Mutating a nanobody against a Paraburkholderia antitoxin domain protein

Target sequence: MAGLENYYAGDESWDNLEKLALKEYKDVPEVREISARLGENLGLACVIYATIGCGGAEWLDQKVPVLDDLRPLDCINDPVLIKRLREALMRFPV

Starting nanobody sequence: QVQLQESGGGLVQAGDSLRLSCAASGRTSSPPVMGWFRQAPGKEREFVAGILIRLGTTHYADFVKGRFTISRDNVKNTVYLQMNSLKPEDTAVYYCAAVPPFQRLTDPDEVTYWGQGTQVTVSS

Structure prediction before any mutation:
């Protein structure tokens, strides 16, 4: 079965979500920790915090079913898997 | 556990407005997504509106676009459904709903928390 990255809504949709999350959460202490673990990716950290809330840093090491049991940290250095992670974060409201 | 308590239902005439409220309480972490379903007699529950609590982004079913507005009061842990220009077809029991992360609010089989429901009746 094709992975979630094949349904990726595109960079414009991601950038819009990221802007909203940055505006609200860029100064949250746990977001700084998440960003550092992502290799200094503040935008992604804010979106993760907006989705998960407290405990988002620990979530980075957990196997996630919607990611086909990969961890979020398994996704950040692969150009295909980062789209899987982004799409998972974009689709949960619907 | 999260408990959801609806209020604000009632009998109104076509064209009227009504605001539903859903107060969330409990010990678990606040669910990230909350919203509303409705169920008319003899029909399946159907999605009406949802809101992402931490970002305030909203989603609406096609049939309510332009007439209903979902919102949240973060201080009161309460979600509202403002229903304008009501029609007799909007008559239903309205249920507050909530899901944990990565569950789809629009799918009633994935909803983790339901309220008890509040009746809305729109007479012609």
């Amino acid at each position: 079965m094709a992975g979630l990255e094949n349904y990726y809504a595109g960079d414009e949709s991601w950038d819009n979500l990221e802007k909203l999350a940055l505006k609200e959460y860029k100064d949250v202490p746990e977001v700084r920790e998440i960003s550092a673990r992502l290799g200094e990716n503040l935008g992604l950290a804010c979106v993760i915090y907006a989705t998960i809330g407290c405990g988002g840093a620990e979530w980075l090491d957990q196997k996630v079913p919607v990611l086909d049991d990969l961890r979020p940290l398994d996704c950040i250095n692969d150009p295909v898997l980062i789209k899987r992670l982004r799409e998972a974060l974009m689709r949960f409201p619907v | 556990q999260v408990q959801l308590q609806e209020s604000g239902g009632g009998l109104v005439q076509a064209g009227d407005s009504l605001r539903l409220s859903c107060a969330a309480s409990g010990r678990t972490s606040s669910p990230p997504v909350m919203g509303w379903f409705r169920q008319a007699p003899g029909k399946e529950r159907e999605f009406v509106a949802g809101i992402l609590i931490r970002l305030g982004t909203t989603h609406y079913a096609d049939f309510v676009k332009g007439r209903f507005t979902i919102s949240r009061d973060n201080v009161k842990n309460t979600v509202y459904l403002q229903m304008n220009s009501l029609k007799p077809e909007d008559t239903a029991v309205y249920y507050c709903a909530a899901v944990p992360p990565f569950q789809r609010l629009t799918d009633p089989d994935e909803v983790t928390y339901w309220g008890q429901g509040t009746q809305v009746t729109v007479s012609s």

The target was an antitoxin Xre/MbcA/ParS-like toxin-binding domain-containing protein. Its largely hydrophobic site included helical residues such as Leu20, Ala21, Tyr25, Ala50, Thr51, Ile52, Trp59 and Leu89, along with loop residues Val66, Phe92, Pro93 and Val94. Numbering runs sequentially along each chain, without an antibody scheme.

All structures and outcomes came from computed comparisons of interfaces, and none was measured. Each candidate was built on and judged against the best design so far, called the reference.

The first candidate had methionine in place of the binder's Phe102, which filled a CDR3-facing pocket formed by target Thr51, Ile52, Trp59, Val66 and Leu89. It was predicted to bind no differently and was not kept. Methionine contacted target Ile52, Trp59 and Ala88, suggesting that a flexible hydrophobic chain could stand in for the ring.

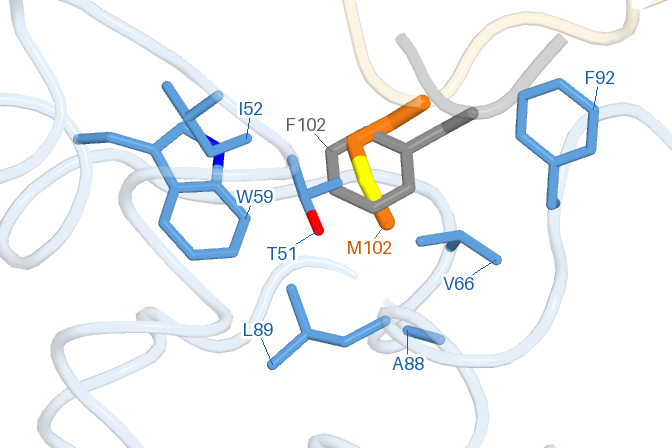
Methionine in place of Phe102 near target Ile52, Trp59 and Ala88, with the old side chain gray, the new one orange and target residues blue. Only one of the repeated predictions is pictured each time, with dashes for its possible hydrogen bonds; the text counts only contacts that most of the models share.

Next came leucine in place of Phe102, in that same pocket, and serine in place of Thr106, which grazed target Val94. The modelled grip was about as firm, so the reference stood. Leucine met target Ile52, Trp59 and Phe92, while serine and the binder's Phe47 settled against Val94. Again, aromaticity seemed dispensable.

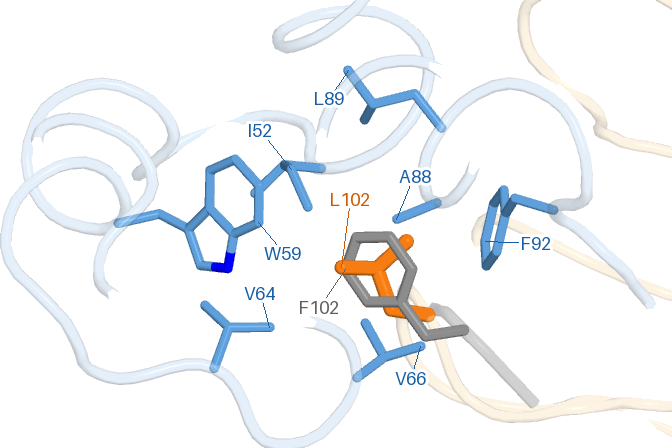
Leucine in place of Phe102 near target Ile52, Trp59 and Phe92.

Another candidate combined isoleucine in place of the binder's Leu52, which rested on target Phe92, with tryptophan in place of the pocket-filling Phe102. Predicted binding became weaker, and both were dropped. No reliable arrangement of the complex emerged. Tryptophan may have been too bulky, or the branched isoleucine awkward in CDR2.

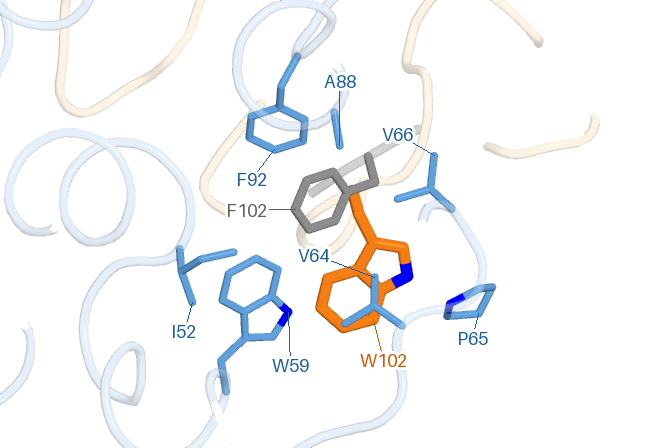
Tryptophan in place of Phe102 near target Ile52, Trp59 and Val66.

Isoleucine was then tried in place of Gln103, a CDR3 residue without lasting target contact. The computed effect was neutral, leaving the reference unchanged. Although the binder's Pro101 reached target Phe92, isoleucine found no steady partner, so its hydrophobicity probably went unused.

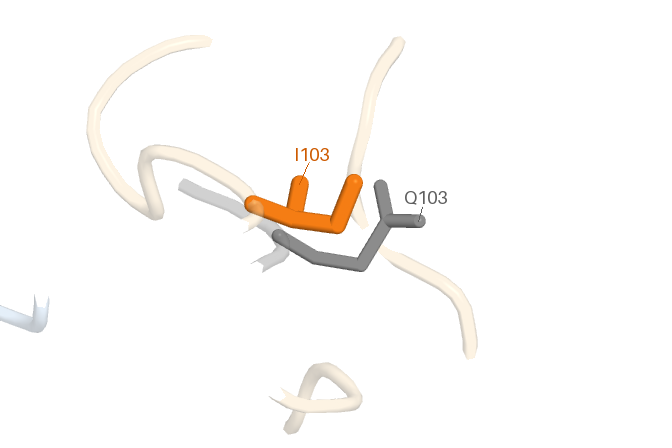
Isoleucine in place of Gln103, with no target residue close enough to draw.

The following mutation put asparagine in place of Leu55 in CDR2, which lay against target Leu20, Ala21, Tyr25 and Ala50. This disfavored binding in the prediction and was discarded. The binder could not be placed with confidence. A polar amide is costly to bury, and probably suited this greasy patch poorly.

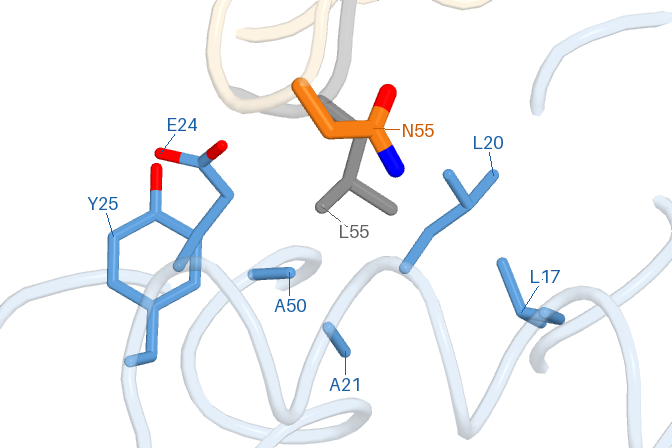
Asparagine in place of Leu55, laid onto the earlier design's pose, near target Leu20, Ala21, Tyr25 and Ala50.

In CDR3, isoleucine was introduced in place of Leu105, which brushed target Pro93. The expected effect on binding was negligible, and leucine stayed. Isoleucine only skimmed target Phe92 and Pro93, apparently trading one marginal contact for another.

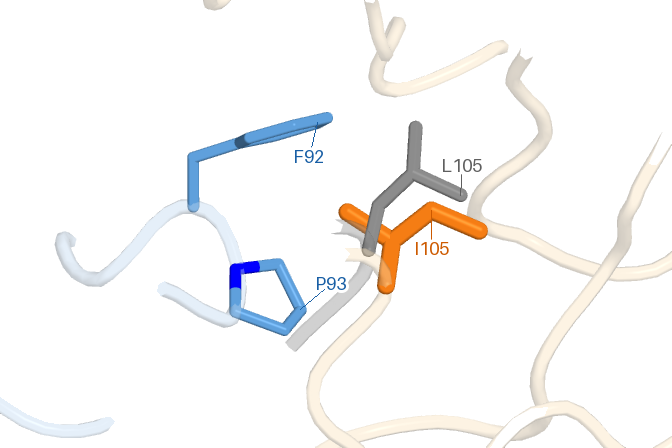
Isoleucine in place of Leu105 near target Phe92 and Pro93.

The same lightly engaged position was tested with tryptophan in place of Leu105. This candidate was also predicted to bind about as well, and was not adopted. Tryptophan covered target Phe92, Pro93 and Val94 and hydrogen-bonded to the backbone of the first two, but the binder's His59 lost Val94. The gains and the loss may have cancelled.

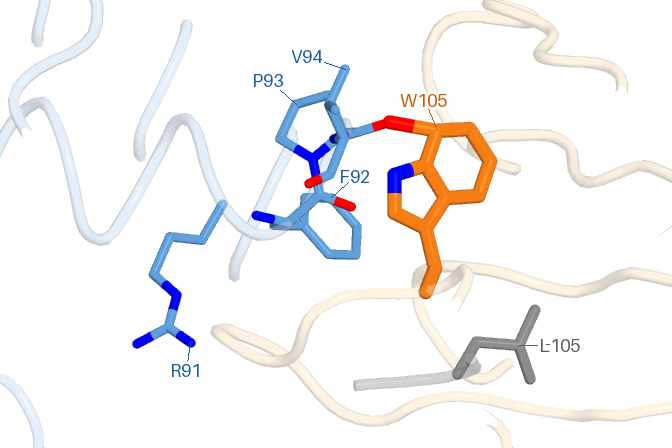
Tryptophan in place of Leu105 near target Phe92, Pro93 and Val94.

In CDR2, a candidate carried isoleucine in place of Thr57, which just reached target Leu20. Its modelled grip was firmer, and it became the reference. Isoleucine packed against Leu20, and the binder's Pro101 gained target Phe92. Exchanging a hydroxyl for hydrocarbon while retaining the branching likely suited the nonpolar surface.

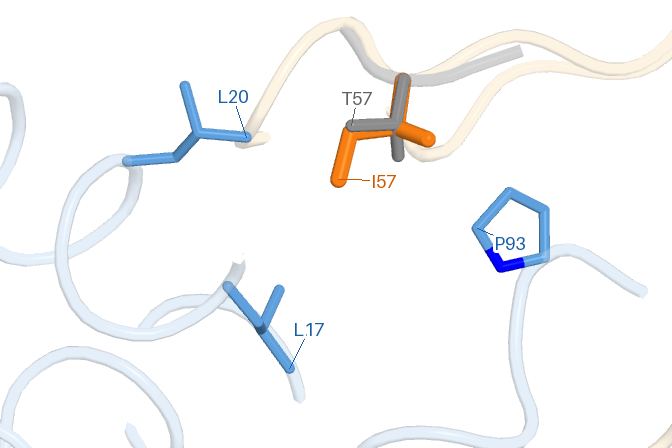
Isoleucine in place of Thr57 near target Leu17, Leu20 and Pro93.

Then came serine in place of the binder's Leu52, which now lay on target Phe92 and Pro93. Predicted binding grew stronger, and serine was carried forward. It only grazed target Pro93 and Val94, while the binder's Pro32 and Pro101 lost target Phe92 and its Leu55 lost target Tyr25. These contacts do not explain the gain, though a small residue may have relieved crowding.

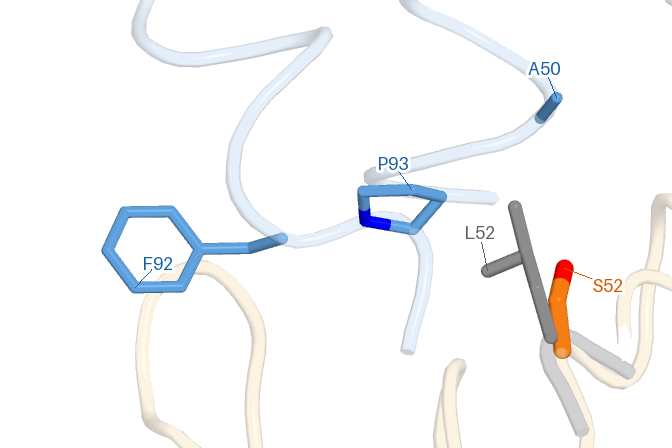
Serine in place of Leu52 near target Ala50, Phe92 and Pro93.

The next pair was leucine in place of the binder's Ile51, which brushed target Val94, and methionine in place of Arg104, whose positive charge lay near target Arg91. The computed effect was a large reduction in binding, so neither was kept. Leucine had no steady contact, and methionine hardly reached Arg91. Removing a likely repulsion should have helped, and the contacts leave the loss unexplained.

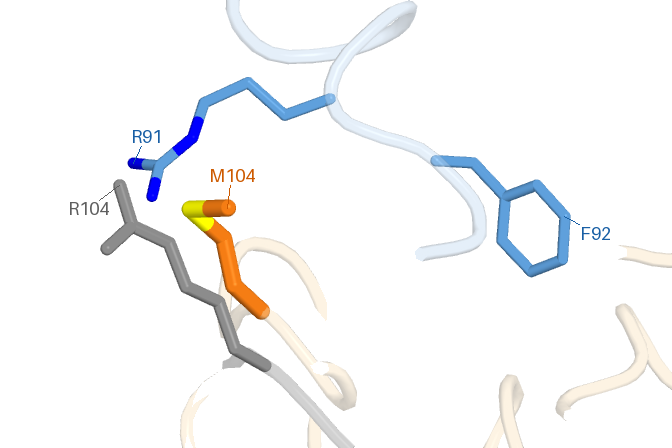
Methionine in place of Arg104 near target Arg91 and Phe92.

A further candidate had tyrosine in place of Ser52, at the edge of target Pro93 and Val94, and phenylalanine in place of Leu55, on target Leu20, Ala21 and Ala50. The pair strongly disfavored modelled binding and was rejected. Tyrosine hydrogen-bonded to the target's Phe92 backbone, but phenylalanine shifted to target Leu17, Ala50, Phe92 and Pro93, and the binder's Ile57 lost Leu20. Together, the rings probably displaced CDR2 from its patch.

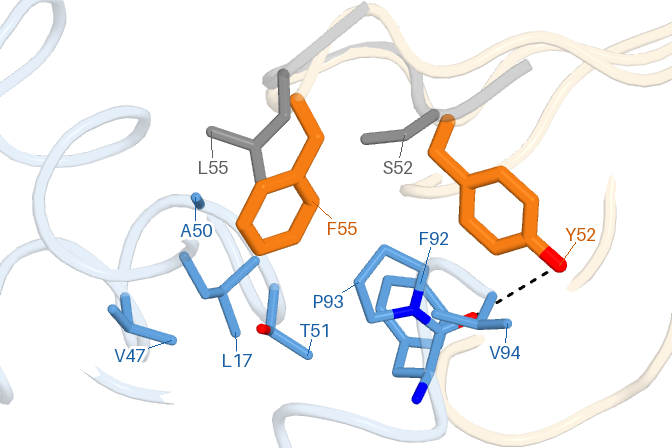
Tyrosine in place of Ser52 and phenylalanine in place of Leu55 near target Leu17, Ala50, Phe92 and Pro93.

Serine was next placed at the binder's Gly50, which lightly touched target Val94. The predicted effect was unfavorable, and glycine remained. Serine held no steady contact, although the binder's Pro32 regained target Phe92. Perhaps there was little room for a side chain here.

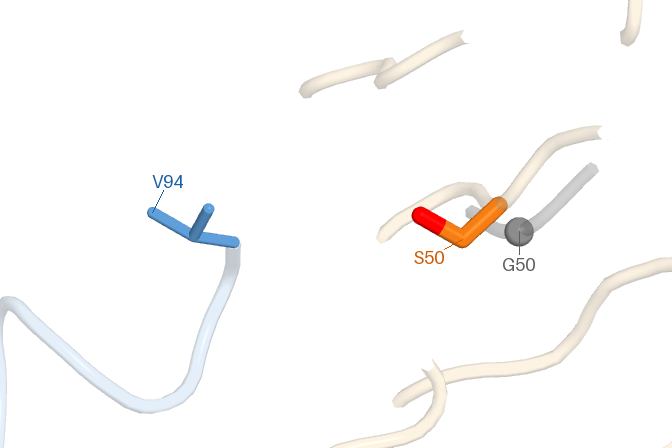
Serine in place of Gly50 near target Val94.

Asparagine in place of Leu55 was tried on the current reference, where leucine covered target Leu20, Ala21 and Ala50. It was predicted to bind far worse and was dropped. Again no dependable complex formed, reinforcing the inference that this patch needed a nonpolar partner.

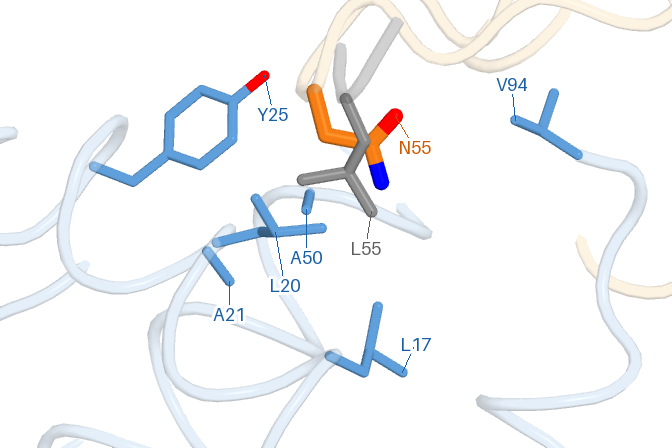
Asparagine in place of Leu55 near target Leu20, Ala21 and Ala50.

In CDR1, one candidate brought tyrosine in place of Pro32, which grazed target Thr51, and serine in place of Val33, which rested on target Val94. The modelled grip was much firmer, making this the new reference. Tyrosine lay against target Thr51, Phe92 and Pro93 and hydrogen-bonded to the Phe92 backbone, while serine retained Val94. The binder's Pro101 and Leu105 also gained target Thr51 and Val94, respectively. The ring plausibly filled a gap, but neither mutation was tested alone.

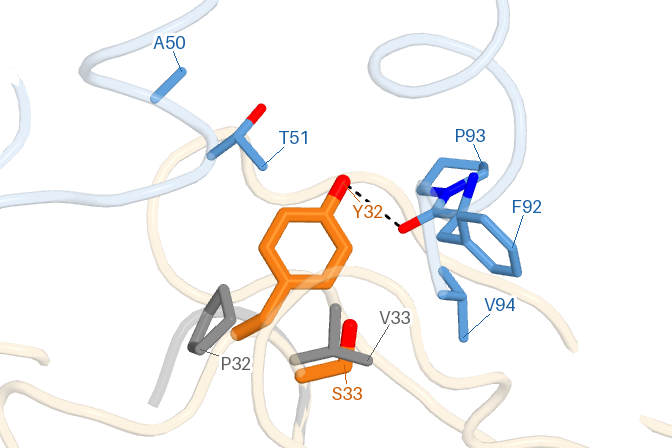
Tyrosine in place of Pro32 and serine in place of Val33 near target Thr51, Phe92, Pro93 and Val94.

Glycine followed in place of Gln103, which now brushed target Phe92. Predicted binding became much weaker, and the reference stood. No trustworthy placement was found. Since isoleucine had been tolerated here, glycine's flexibility may have loosened the loop that presented Phe102.

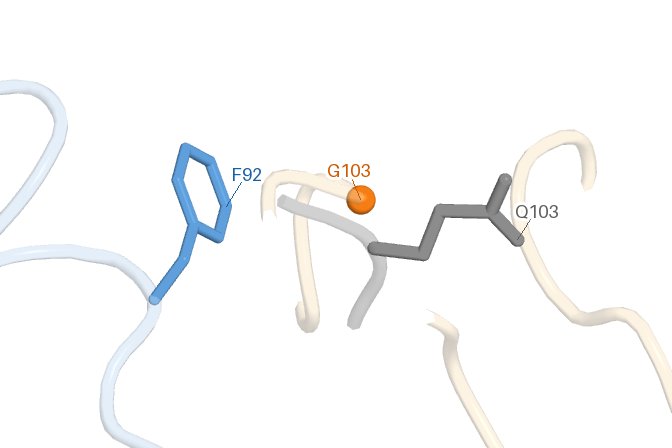
Glycine in place of Gln103 near target Phe92.

Another candidate had proline in place of Tyr32, which packed and hydrogen-bonded at target Phe92, and tyrosine in place of Phe102, deep in its pocket. The computed result was a large reduction in binding, and both were discarded. Proline kept only target Thr51. Tyrosine contacted target Val64, Val66 and Ala88, losing Ile52 and Trp59. A new salt bridge from the binder's Glu110 to target Arg91 did not compensate. Losing the CDR1 ring, adding a hydroxyl to the pocket, or both could have been responsible.

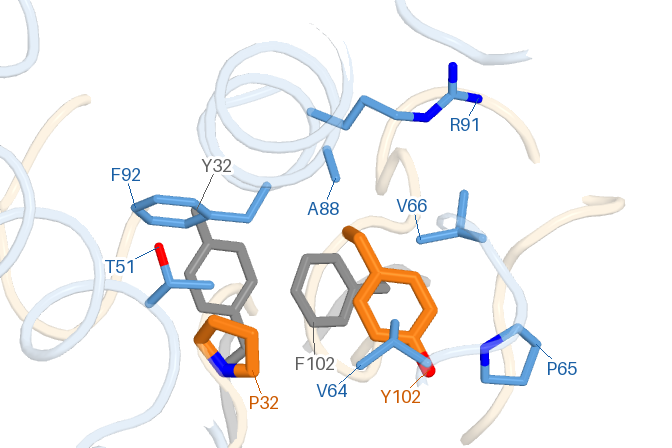
Proline in place of Tyr32 and tyrosine in place of Phe102 near target Thr51, Val64, Val66 and Phe92.

In CDR3, leucine in place of Pro100, which had no steady contact, was paired with arginine in place of Gln103, beside target Phe92. The pair favored binding in the prediction and was kept. Leucine remained unengaged and arginine only skimmed target Phe92 and Val94, but the binder's Leu105 gained a backbone-to-backbone hydrogen bond with Val94. The benefit may have come indirectly, through loop shape, and cannot be assigned to either mutation.

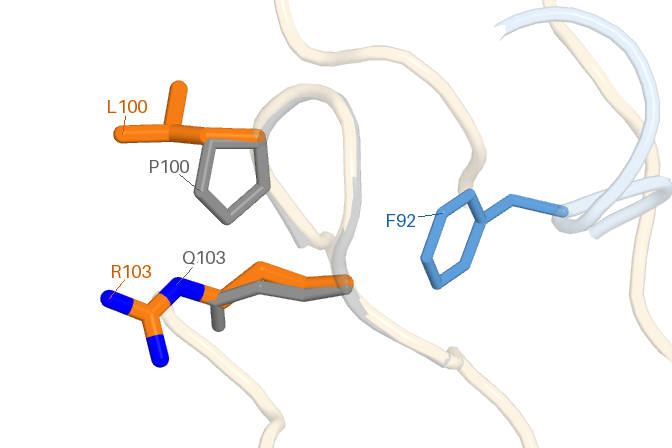
Leucine in place of Pro100 and arginine in place of Gln103 near target Phe92.

That candidate was the best overall, carrying Tyr32, Ser33, Ser52, Ile57, Leu100 and Arg103. Its interface was confidently modelled, and it was predicted to bind far better than the starting nanobody.

Final sequence: QVQLQESGGGLVQAGDSLRLSCAASGRTSSPYSMGWFRQAPGKEREFVAGISIRLGITHYADFVKGRFTISRDNVKNTVYLQMNSLKPEDTAVYYCAAVLPFRRLTDPDEVTYWGQGTQVTVSS

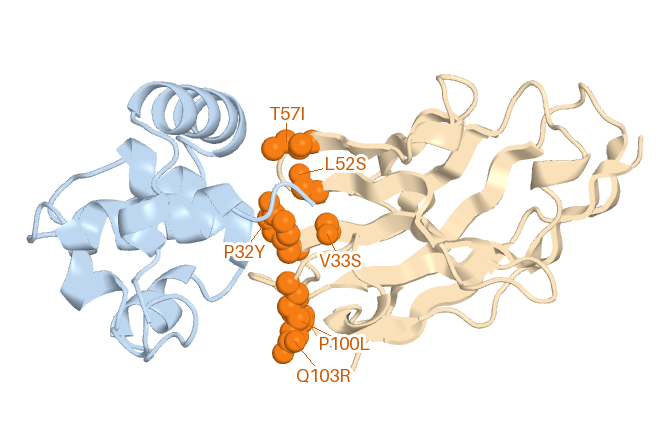
The final complex, with the target pale blue, the binder pale orange and side chains differing from the start as orange spheres.

For this target, the predictions favored hydrophobic coverage of neighboring patches. Binder position 102 suited phenylalanine in the pocket around target Ile52 and Trp59, with methionine or leucine tolerated. Leu55 and Ile57 supplied aliphatic packing around target Leu20, beside Arg54, which hydrogen-bonded to the backbone of target Tyr49, Ala50 and Thr51. Tyr32, introduced with Ser33, offered a ring and a hydrogen bond at target Phe92, while Ser33, His59 and Leu105 surrounded target Val94.

The predictions also favored small residues at binder positions 50 and 52, and Leu100 paired with Arg103. They argued against asparagine at 55 and glycine at 103. Larger rings at 52, 55 or 102, and methionine at 104, appeared only in disfavored pairs, so the case for avoiding each was less certain.